The target is a Crp/Fnr family transcriptional regulator from Bacillales, possibly a single domain of it.

Target sequence: MVNLRYIWRPFLKYGQMIKLEENTTIYYQGEVGKGFYYLDKGSVKITLLTEKGAERTVNYVPEGMLLGENGINKEPYLTTAVTTTPSVLYYFTNEATLKIYEEEPKAVILFTNSLLYKFRLLAEIITFLNLPVEQQMAHYLLKLVKENEEFPFNQTSFARYVGTSRITVNKII

Starting binder, a nanobody (VHH) numbered sequentially along its chain: QVQLVESGGGLVQAGGSLRLSCAASGFTFSKYNMAWYRQAPGKEREWVAAISYNGSITKYADSVKGRFTISRDNAKNTVYLQMNSLKPEDTAVYYCYVSAKRSYWGQGTQVTVSA

Co-folded model of the target and the binder:
């Protein structure tokens, strides 16, 4: 997989810098978007609200990646984005995006690659959710080790990662 | 424990007004952005309005812009939704919402707008 982190950095001069504290909502699911964001520093979680109003974490956005791309062309955001650390973002309006494309046309393919990455990520999540919870737990633990996580296993974080209850997680552990 | 308790819903004629309140407890209210959502029967829950932690930024869905006003009183741990020029399409259960380490919802308050 091509590394897409930081490839949008050359275009930050066209964006507006935004500094946000931890636990700050960047955009709400259903809010009509007028642009998208680049995460320069910090961490952001992407969540989806179900019909019952429960939160399901879909993804964590690493530094140097885009988020909120589906908000261009006045479309509603499909998810909610919330900072999990103090963060620095850059916001790009639809107008700024068009100017970027006119002045640096290769930005079109870079933005397209970000969308294709999000499409692949969604496909992987759908496949993952069809696995038994035990296999999902093994996948989550391997992810923690690969990313050098030193914090103890958190049942609540795992339950949100796999979209199941804390009661179900306790049965497996 | 985080609690959000909505009040102020009811039956009103089209063109009328209602003011919703959401009393919050169990967290440091003044640190968090607040939002209102609504859900009509048979439809998905939809975002209505949001207000920043200090009240300096408000956002509205296009369908309510100019008619609804979100506000907050951090001394009373309460967020409000003033709904003016109500239409039958505004009929829904209205939910108060906060996103922190996890999302929390109120129980909802019914708003019914008769033609």

All structures and outcomes here are computed predictions, and none comes from an experiment.

## Position 52: tyrosine

The first variant changes the binder's serine 52 to tyrosine. This CDR2 serine has no steady contact with the target.

The variant ranks better than the starting design and becomes the running best. Tyr52 packs against the target's Leu20 and Thr24, so its ring probably helps by covering surface that serine cannot reach. Elsewhere, the binder's Asp62 meets the target's Val32, while the backbone of binder Lys101 loses its hydrogen bond to target Lys45.

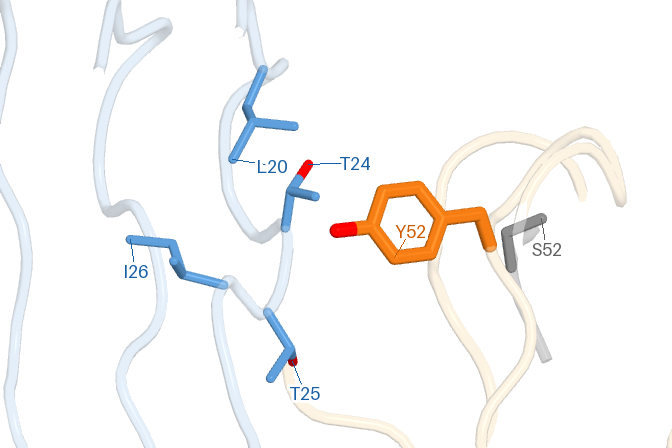
Serine 52 to tyrosine near the target's Leu20, Thr24, Thr25 and Ile26, with the old side chain gray, the new one orange and target residues blue. Here and below, any dashes link polar atoms that lie close in one sampled model; the text goes by what most predictions agree on, which may be fewer bonds.

## Position 102: valine

In CDR3, arginine 102 to valine replaces a positive side chain that lies close to the target's Arg160, also positive.

The variant ranks about level with the running best and is not kept. Valine packs against Arg160 and removes the like-charge pairing, which suggests that the repulsion costs little here.

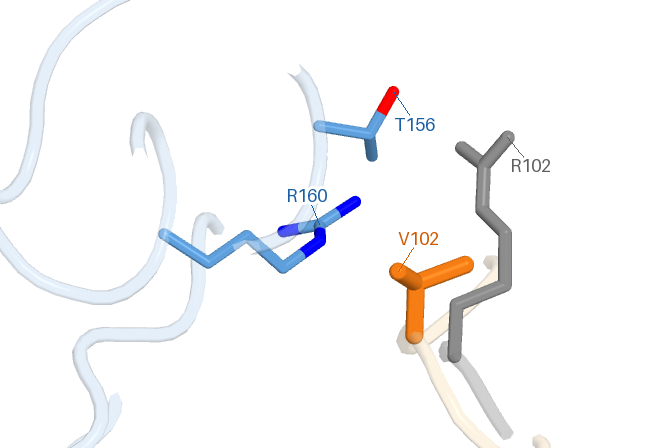
Arginine 102 to valine, with the target's Thr156 and Arg160.

## Position 33: phenylalanine

The next substitution is asparagine 33 to phenylalanine, in CDR1. The asparagine hydrogen-bonds to the backbone of the target's Thr25.

This variant is expected to be a much weaker binder and is dropped. It has no reliably predicted placement on the target. A phenyl ring cannot make the hydrogen bond, and it may also be too large for the space.

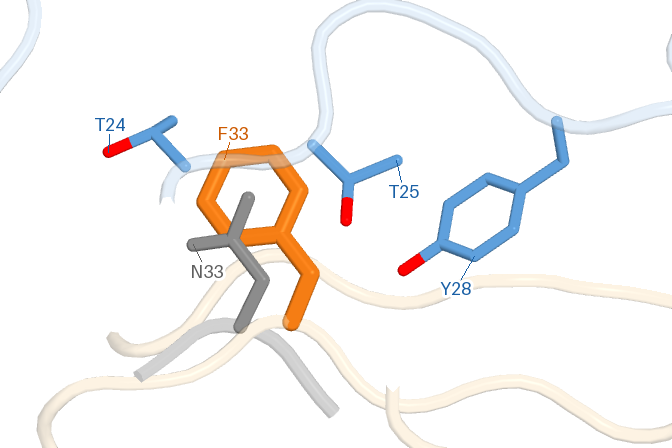
Asparagine 33 to phenylalanine, with the target's Thr24, Thr25 and Tyr28.

## Position 50: isoleucine

Alanine 50 to isoleucine enlarges a CDR2 residue whose methyl group rests against the target's Tyr28.

The result ranks far worse, and the running best stands. The complex cannot be modelled with confidence. Although isoleucine is also nonpolar, the likely problem is a close fit against the ring that leaves no room for a larger group.

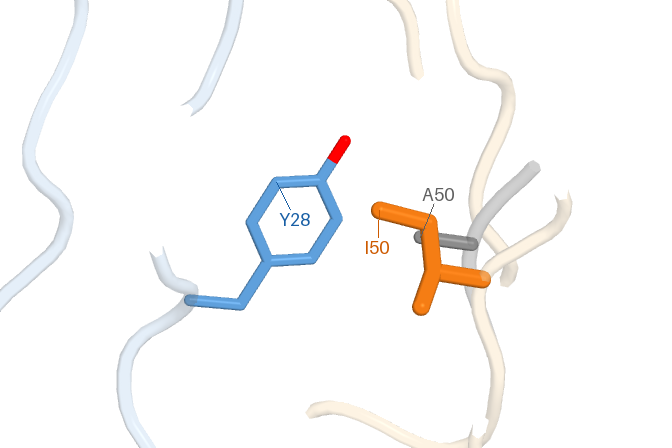
Alanine 50 to isoleucine beside the target's Tyr28.

## Position 99: glycine

Serine 99 to glycine removes a CDR3 side chain that only grazes the target's Asn23, Thr25, Lys45 and Val82.

Predicted binding is weaker, so the substitution is left behind. Glycine retains just a faint contact with Asn23. It probably leaves this patch less well filled, and may also make the loop more flexible.

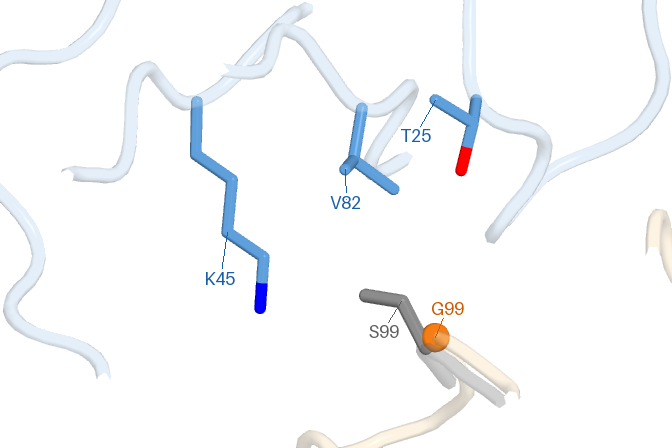
Serine 99 to glycine, with the target's Thr25, Lys45 and Val82.

## Position 59: asparagine

This variant changes lysine 59 to asparagine in CDR2. The lysine packs against the target's Glu31, forms a salt bridge with it and hydrogen-bonds to the backbone of target Ile26.

It ranks far worse than the running best and is set aside. No dependable binding arrangement emerges. Asparagine is neutral and shorter, so it cannot keep the salt bridge and probably falls short of the backbone too.

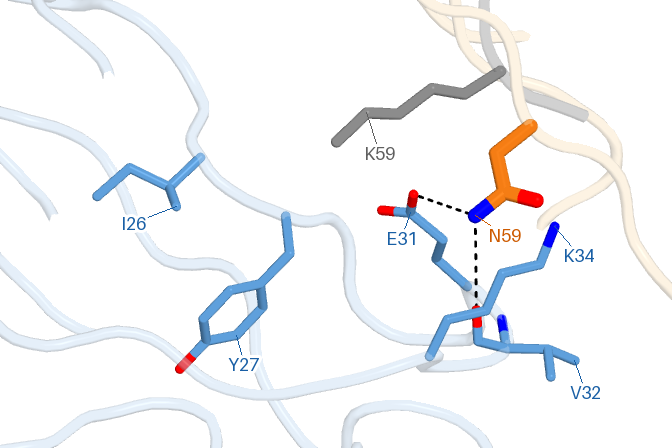
Lysine 59 to asparagine, with the target's Ile26, Tyr27, Glu31, Val32 and Lys34.

## Position 103: glutamate

Serine 103 to glutamate alters a CDR3 residue that hydrogen-bonds to the target's Glu55.

A much weaker binder is expected, and the serine stays. The variant's position on the target is uncertain. The likely cause is that a hydroxyl able to donate a hydrogen bond to Glu55 gives way to a carboxylate that repels it.

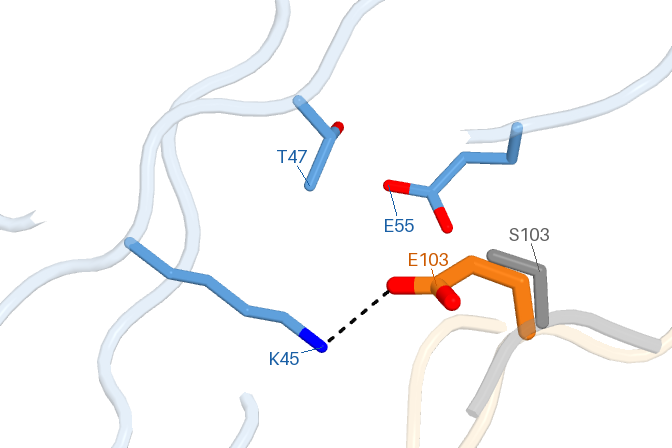
Serine 103 to glutamate, with the target's Lys45, Thr47 and Glu55.

## Position 103: aspartate

Serine 103 to aspartate puts a shorter acid in place of the same hydrogen-bond partner of the target's Glu55.

This too ranks far worse and is not kept. Again the binder cannot be placed reliably. Since both acids fare badly, negative charge and the loss of the donor are a more plausible explanation than length.

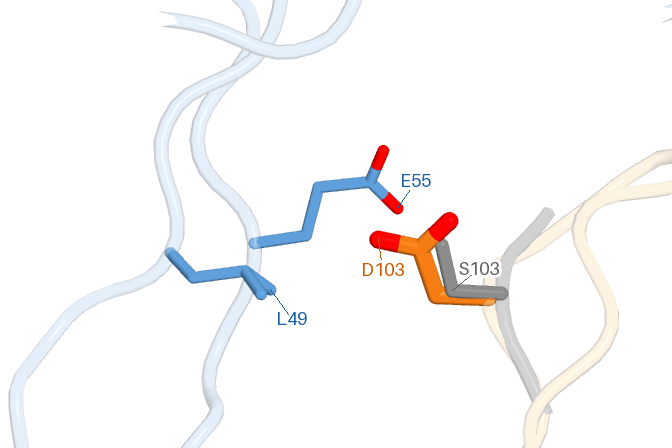
Serine 103 to aspartate, laid onto the earlier design's pose, with the target's Leu49 and Glu55.

## Position 50: aspartate

Alanine 50 to aspartate swaps the methyl group that touches the target's Tyr28 for a charged side chain.

The variant falls far below the running best in rank and is discarded. Its binding mode is unresolved. Like isoleucine, aspartate may crowd the ring, and burying its charge would add the cost of shedding water.

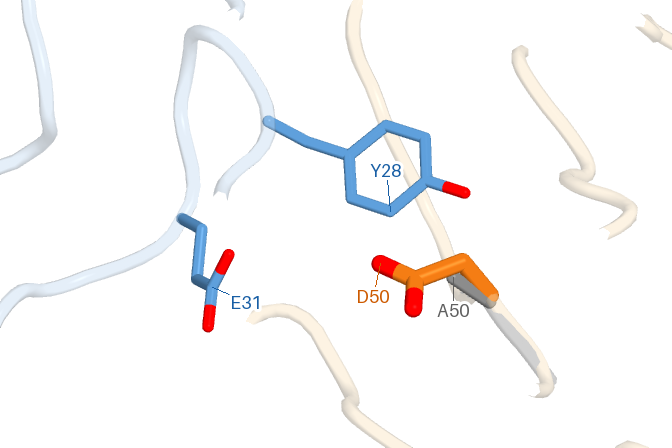
Alanine 50 to aspartate, laid onto the earlier design's pose, with the target's Tyr28 and Glu31.

## Position 52: histidine

Tyrosine 52 to histidine exchanges the ring that packs against the target's Leu20 and Thr24 for a different one.

The variant is expected to bind more weakly, so tyrosine remains. Histidine, like the original serine, makes no lasting contact with the target. Its smaller, more polar ring apparently cannot cover the surface that tyrosine does.

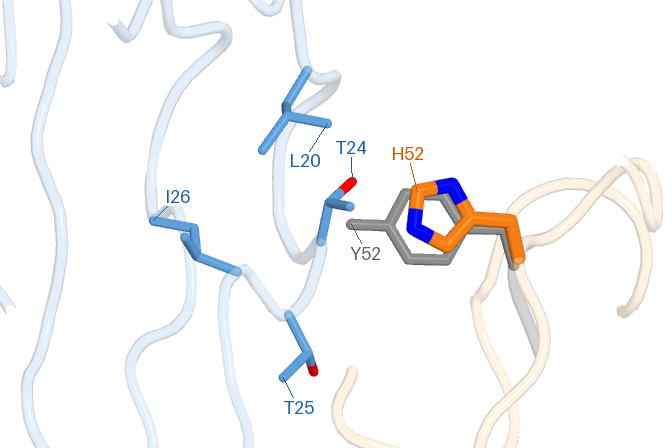
Tyrosine 52 to histidine, with the target's Leu20, Thr24, Thr25 and Ile26.

## Position 50: valine

Alanine 50 to valine adds two methyl groups to the residue lying against the target's Tyr28.

It ranks far worse, and alanine is retained. The prediction offers no trustworthy complex. Valine, isoleucine and aspartate differ in chemistry but are all larger than alanine, which points to limited space as the shared problem.

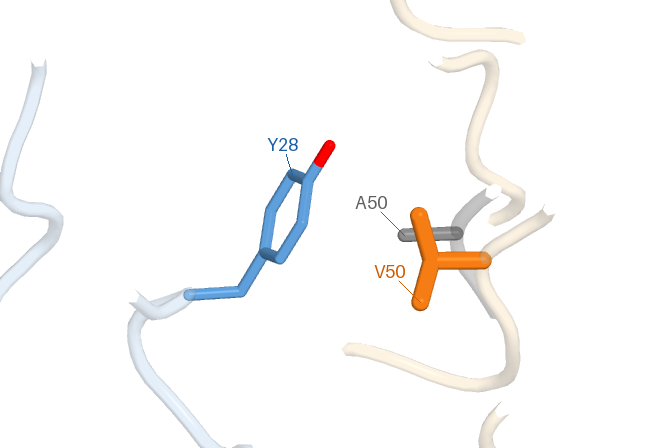
Alanine 50 to valine beside the target's Tyr28.

## Position 102: lysine

Arginine 102 to lysine keeps a positive charge on the binder residue nearest the target's Arg160.

The ranking is essentially unchanged, and the running best keeps its arginine. Lysine only brushes Arg160. With arginine, valine and lysine all faring alike, this position seems to contribute little.

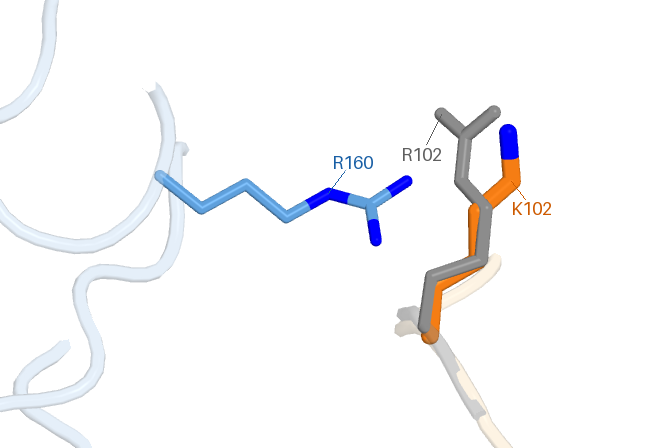
Arginine 102 to lysine, with the target's Arg160.

## Position 33: tyrosine

Asparagine 33 to tyrosine replaces the amide that bonds to the backbone of the target's Thr25 with a ring bearing a hydroxyl.

Much weaker binding is predicted, and the variant is dropped. As with phenylalanine, its placement is unreliable. Tyrosine can form hydrogen bonds, but its hydroxyl probably sits too far out to stand in for the amide, and the ring is just as bulky.

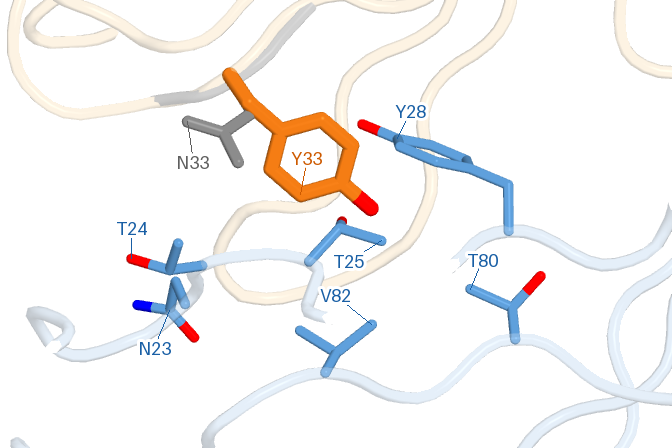
Asparagine 33 to tyrosine, laid onto the earlier design's pose, with the target's Asn23, Thr24, Thr25, Tyr28, Thr80 and Val82.

## Position 59: threonine

Lysine 59 to threonine shortens the side chain that links to the target's Glu31 and the backbone of Ile26.

The variant ranks far worse, so lysine stays. The model does not settle on a convincing complex. Threonine and asparagine are both polar, which suggests that polarity is not enough without lysine's reach and positive charge.

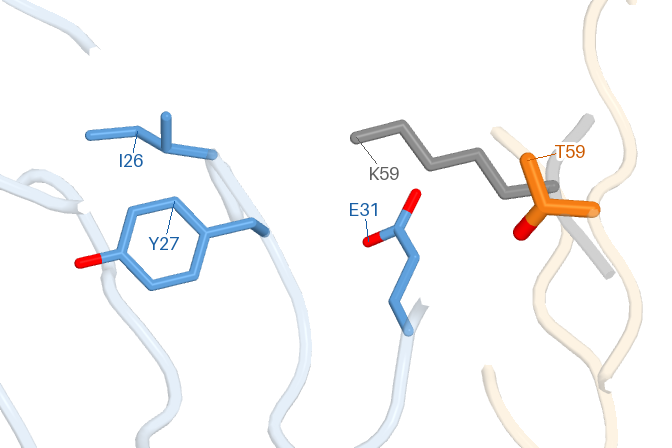
Lysine 59 to threonine, with the target's Ile26, Tyr27 and Glu31.

## Position 101: leucine

In CDR3, lysine 101 to leucine changes a residue that has only glancing contact with the target's Asn23 and Lys45.

This variant ranks worse and is not carried forward. It also lacks a dependable placement on the target. The lysine's faint contacts do not explain the result.

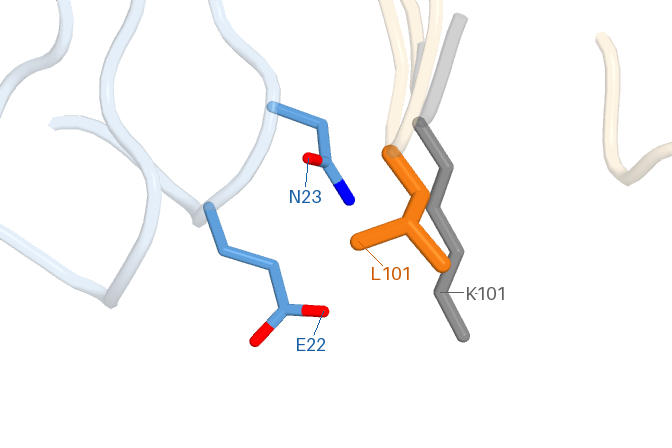
Lysine 101 to leucine, with the target's Glu22 and Asn23.

## Position 35: isoleucine

Alanine 35 to isoleucine enlarges a CDR1 residue that, like the binder's Ala50, packs against the target's Tyr28.

The design is expected to be a far weaker binder and is set aside. How it would sit on the target is unclear. The two alanines probably leave a hollow for Tyr28, and a larger side chain at either position takes up that space.

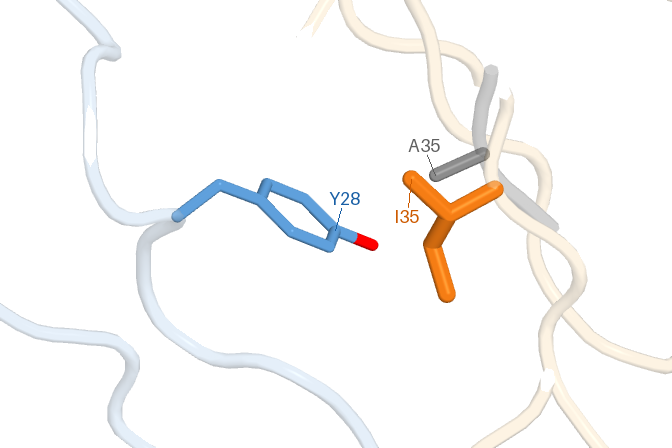
Alanine 35 to isoleucine beside the target's Tyr28.

## Position 99: phenylalanine

Serine 99 to phenylalanine puts an aromatic ring where the serine lightly touches the target's Asn23, Thr25, Lys45 and Val82.

The variant ranks better and becomes the running best, with Tyr52 retained. Phe99 packs against Asn23 and Val82, and the backbone of binder Lys101 gains a hydrogen bond to Asn23. The ring likely fills spare room over the nonpolar valine, consistent with the poorer showing of glycine.

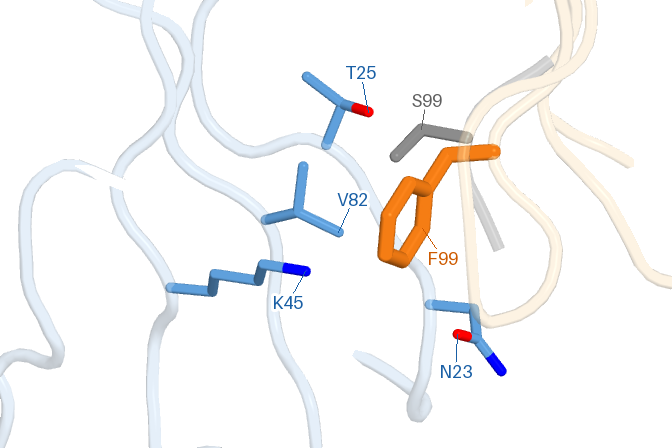
Serine 99 to phenylalanine, with the target's Asn23, Thr25, Lys45 and Val82.

## Position 55: serine

Glycine 55 to serine adds a side chain at a CDR2 position that has no steady contact with the target.

A stronger binder is predicted, and this variant becomes the running best. Ser55 makes no lasting target contact either, although the binder's Phe99 now also packs against the target's Lys45. The contacts at position 55 do not explain the gain, and an effect on loop shape is only a possibility.

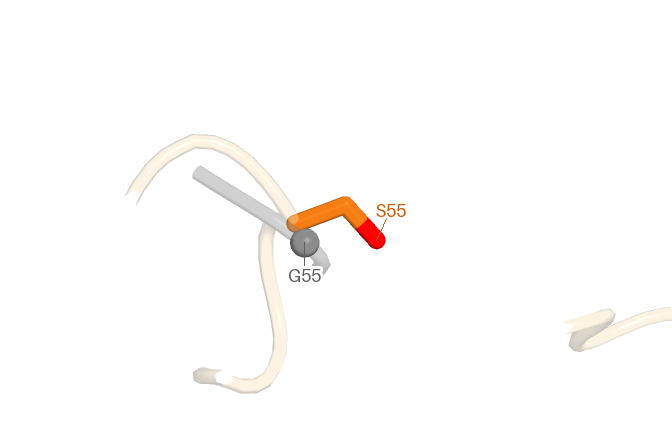
Glycine 55 to serine, with no target residue close enough to be drawn.

## The overall best design

The best design combines serine 52 to tyrosine, serine 99 to phenylalanine and glycine 55 to serine. It ranks far better than the start, and its interface is predicted with confidence.

Final sequence: QVQLVESGGGLVQAGGSLRLSCAASGFTFSKYNMAWYRQAPGKEREWVAAIYYNSSITKYADSVKGRFTISRDNAKNTVYLQMNSLKPEDTAVYYCYVFAKRSYWGQGTQVTVSA

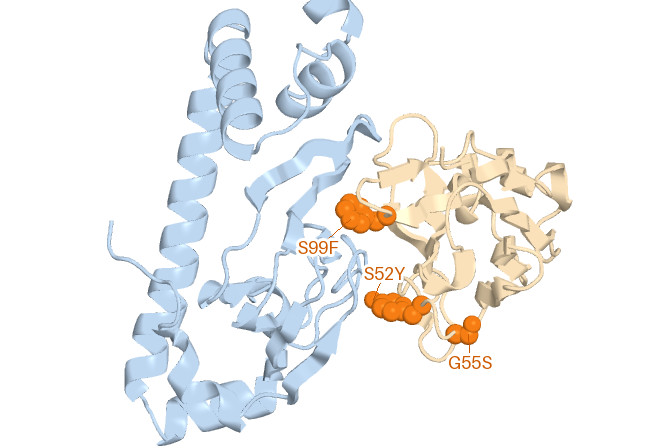
The whole final complex, with the target pale blue, the binder pale orange and the side chains that differ from the start as orange spheres.

## What the target wants from a binder

The predictions favor small residues around the target's Tyr28. The binder's Ala35 and Ala50 pack against this ring along with Trp47, and every enlargement tried at either alanine ranks far worse.

They also favor keeping the polar anchors: binder Asn33 for the backbone of target Thr25, the long, positive Lys59 for target Glu31 and the Ile26 backbone, and Ser103 as a donor to target Glu55. Aromatic rings at 33, short neutral residues at 59 and acids at 103 are best avoided.

Large rings are favored where the original serines make little contact. In the final model, binder Tyr52 packs against target Thr24 and hydrogen-bonds to the Thr25 backbone, while Phe99 covers target Asn23, Lys45 and Val82. Histidine at 52 and glycine at 99 rank worse. Binder framework residues Tyr37, Arg45 and Trp105 pack against target Leu49, though no variant tests them.

Binder position 102 tolerates both substitutions tried. For reasons the contacts leave open, the predictions prefer lysine to leucine at 101 and serine to glycine at 55.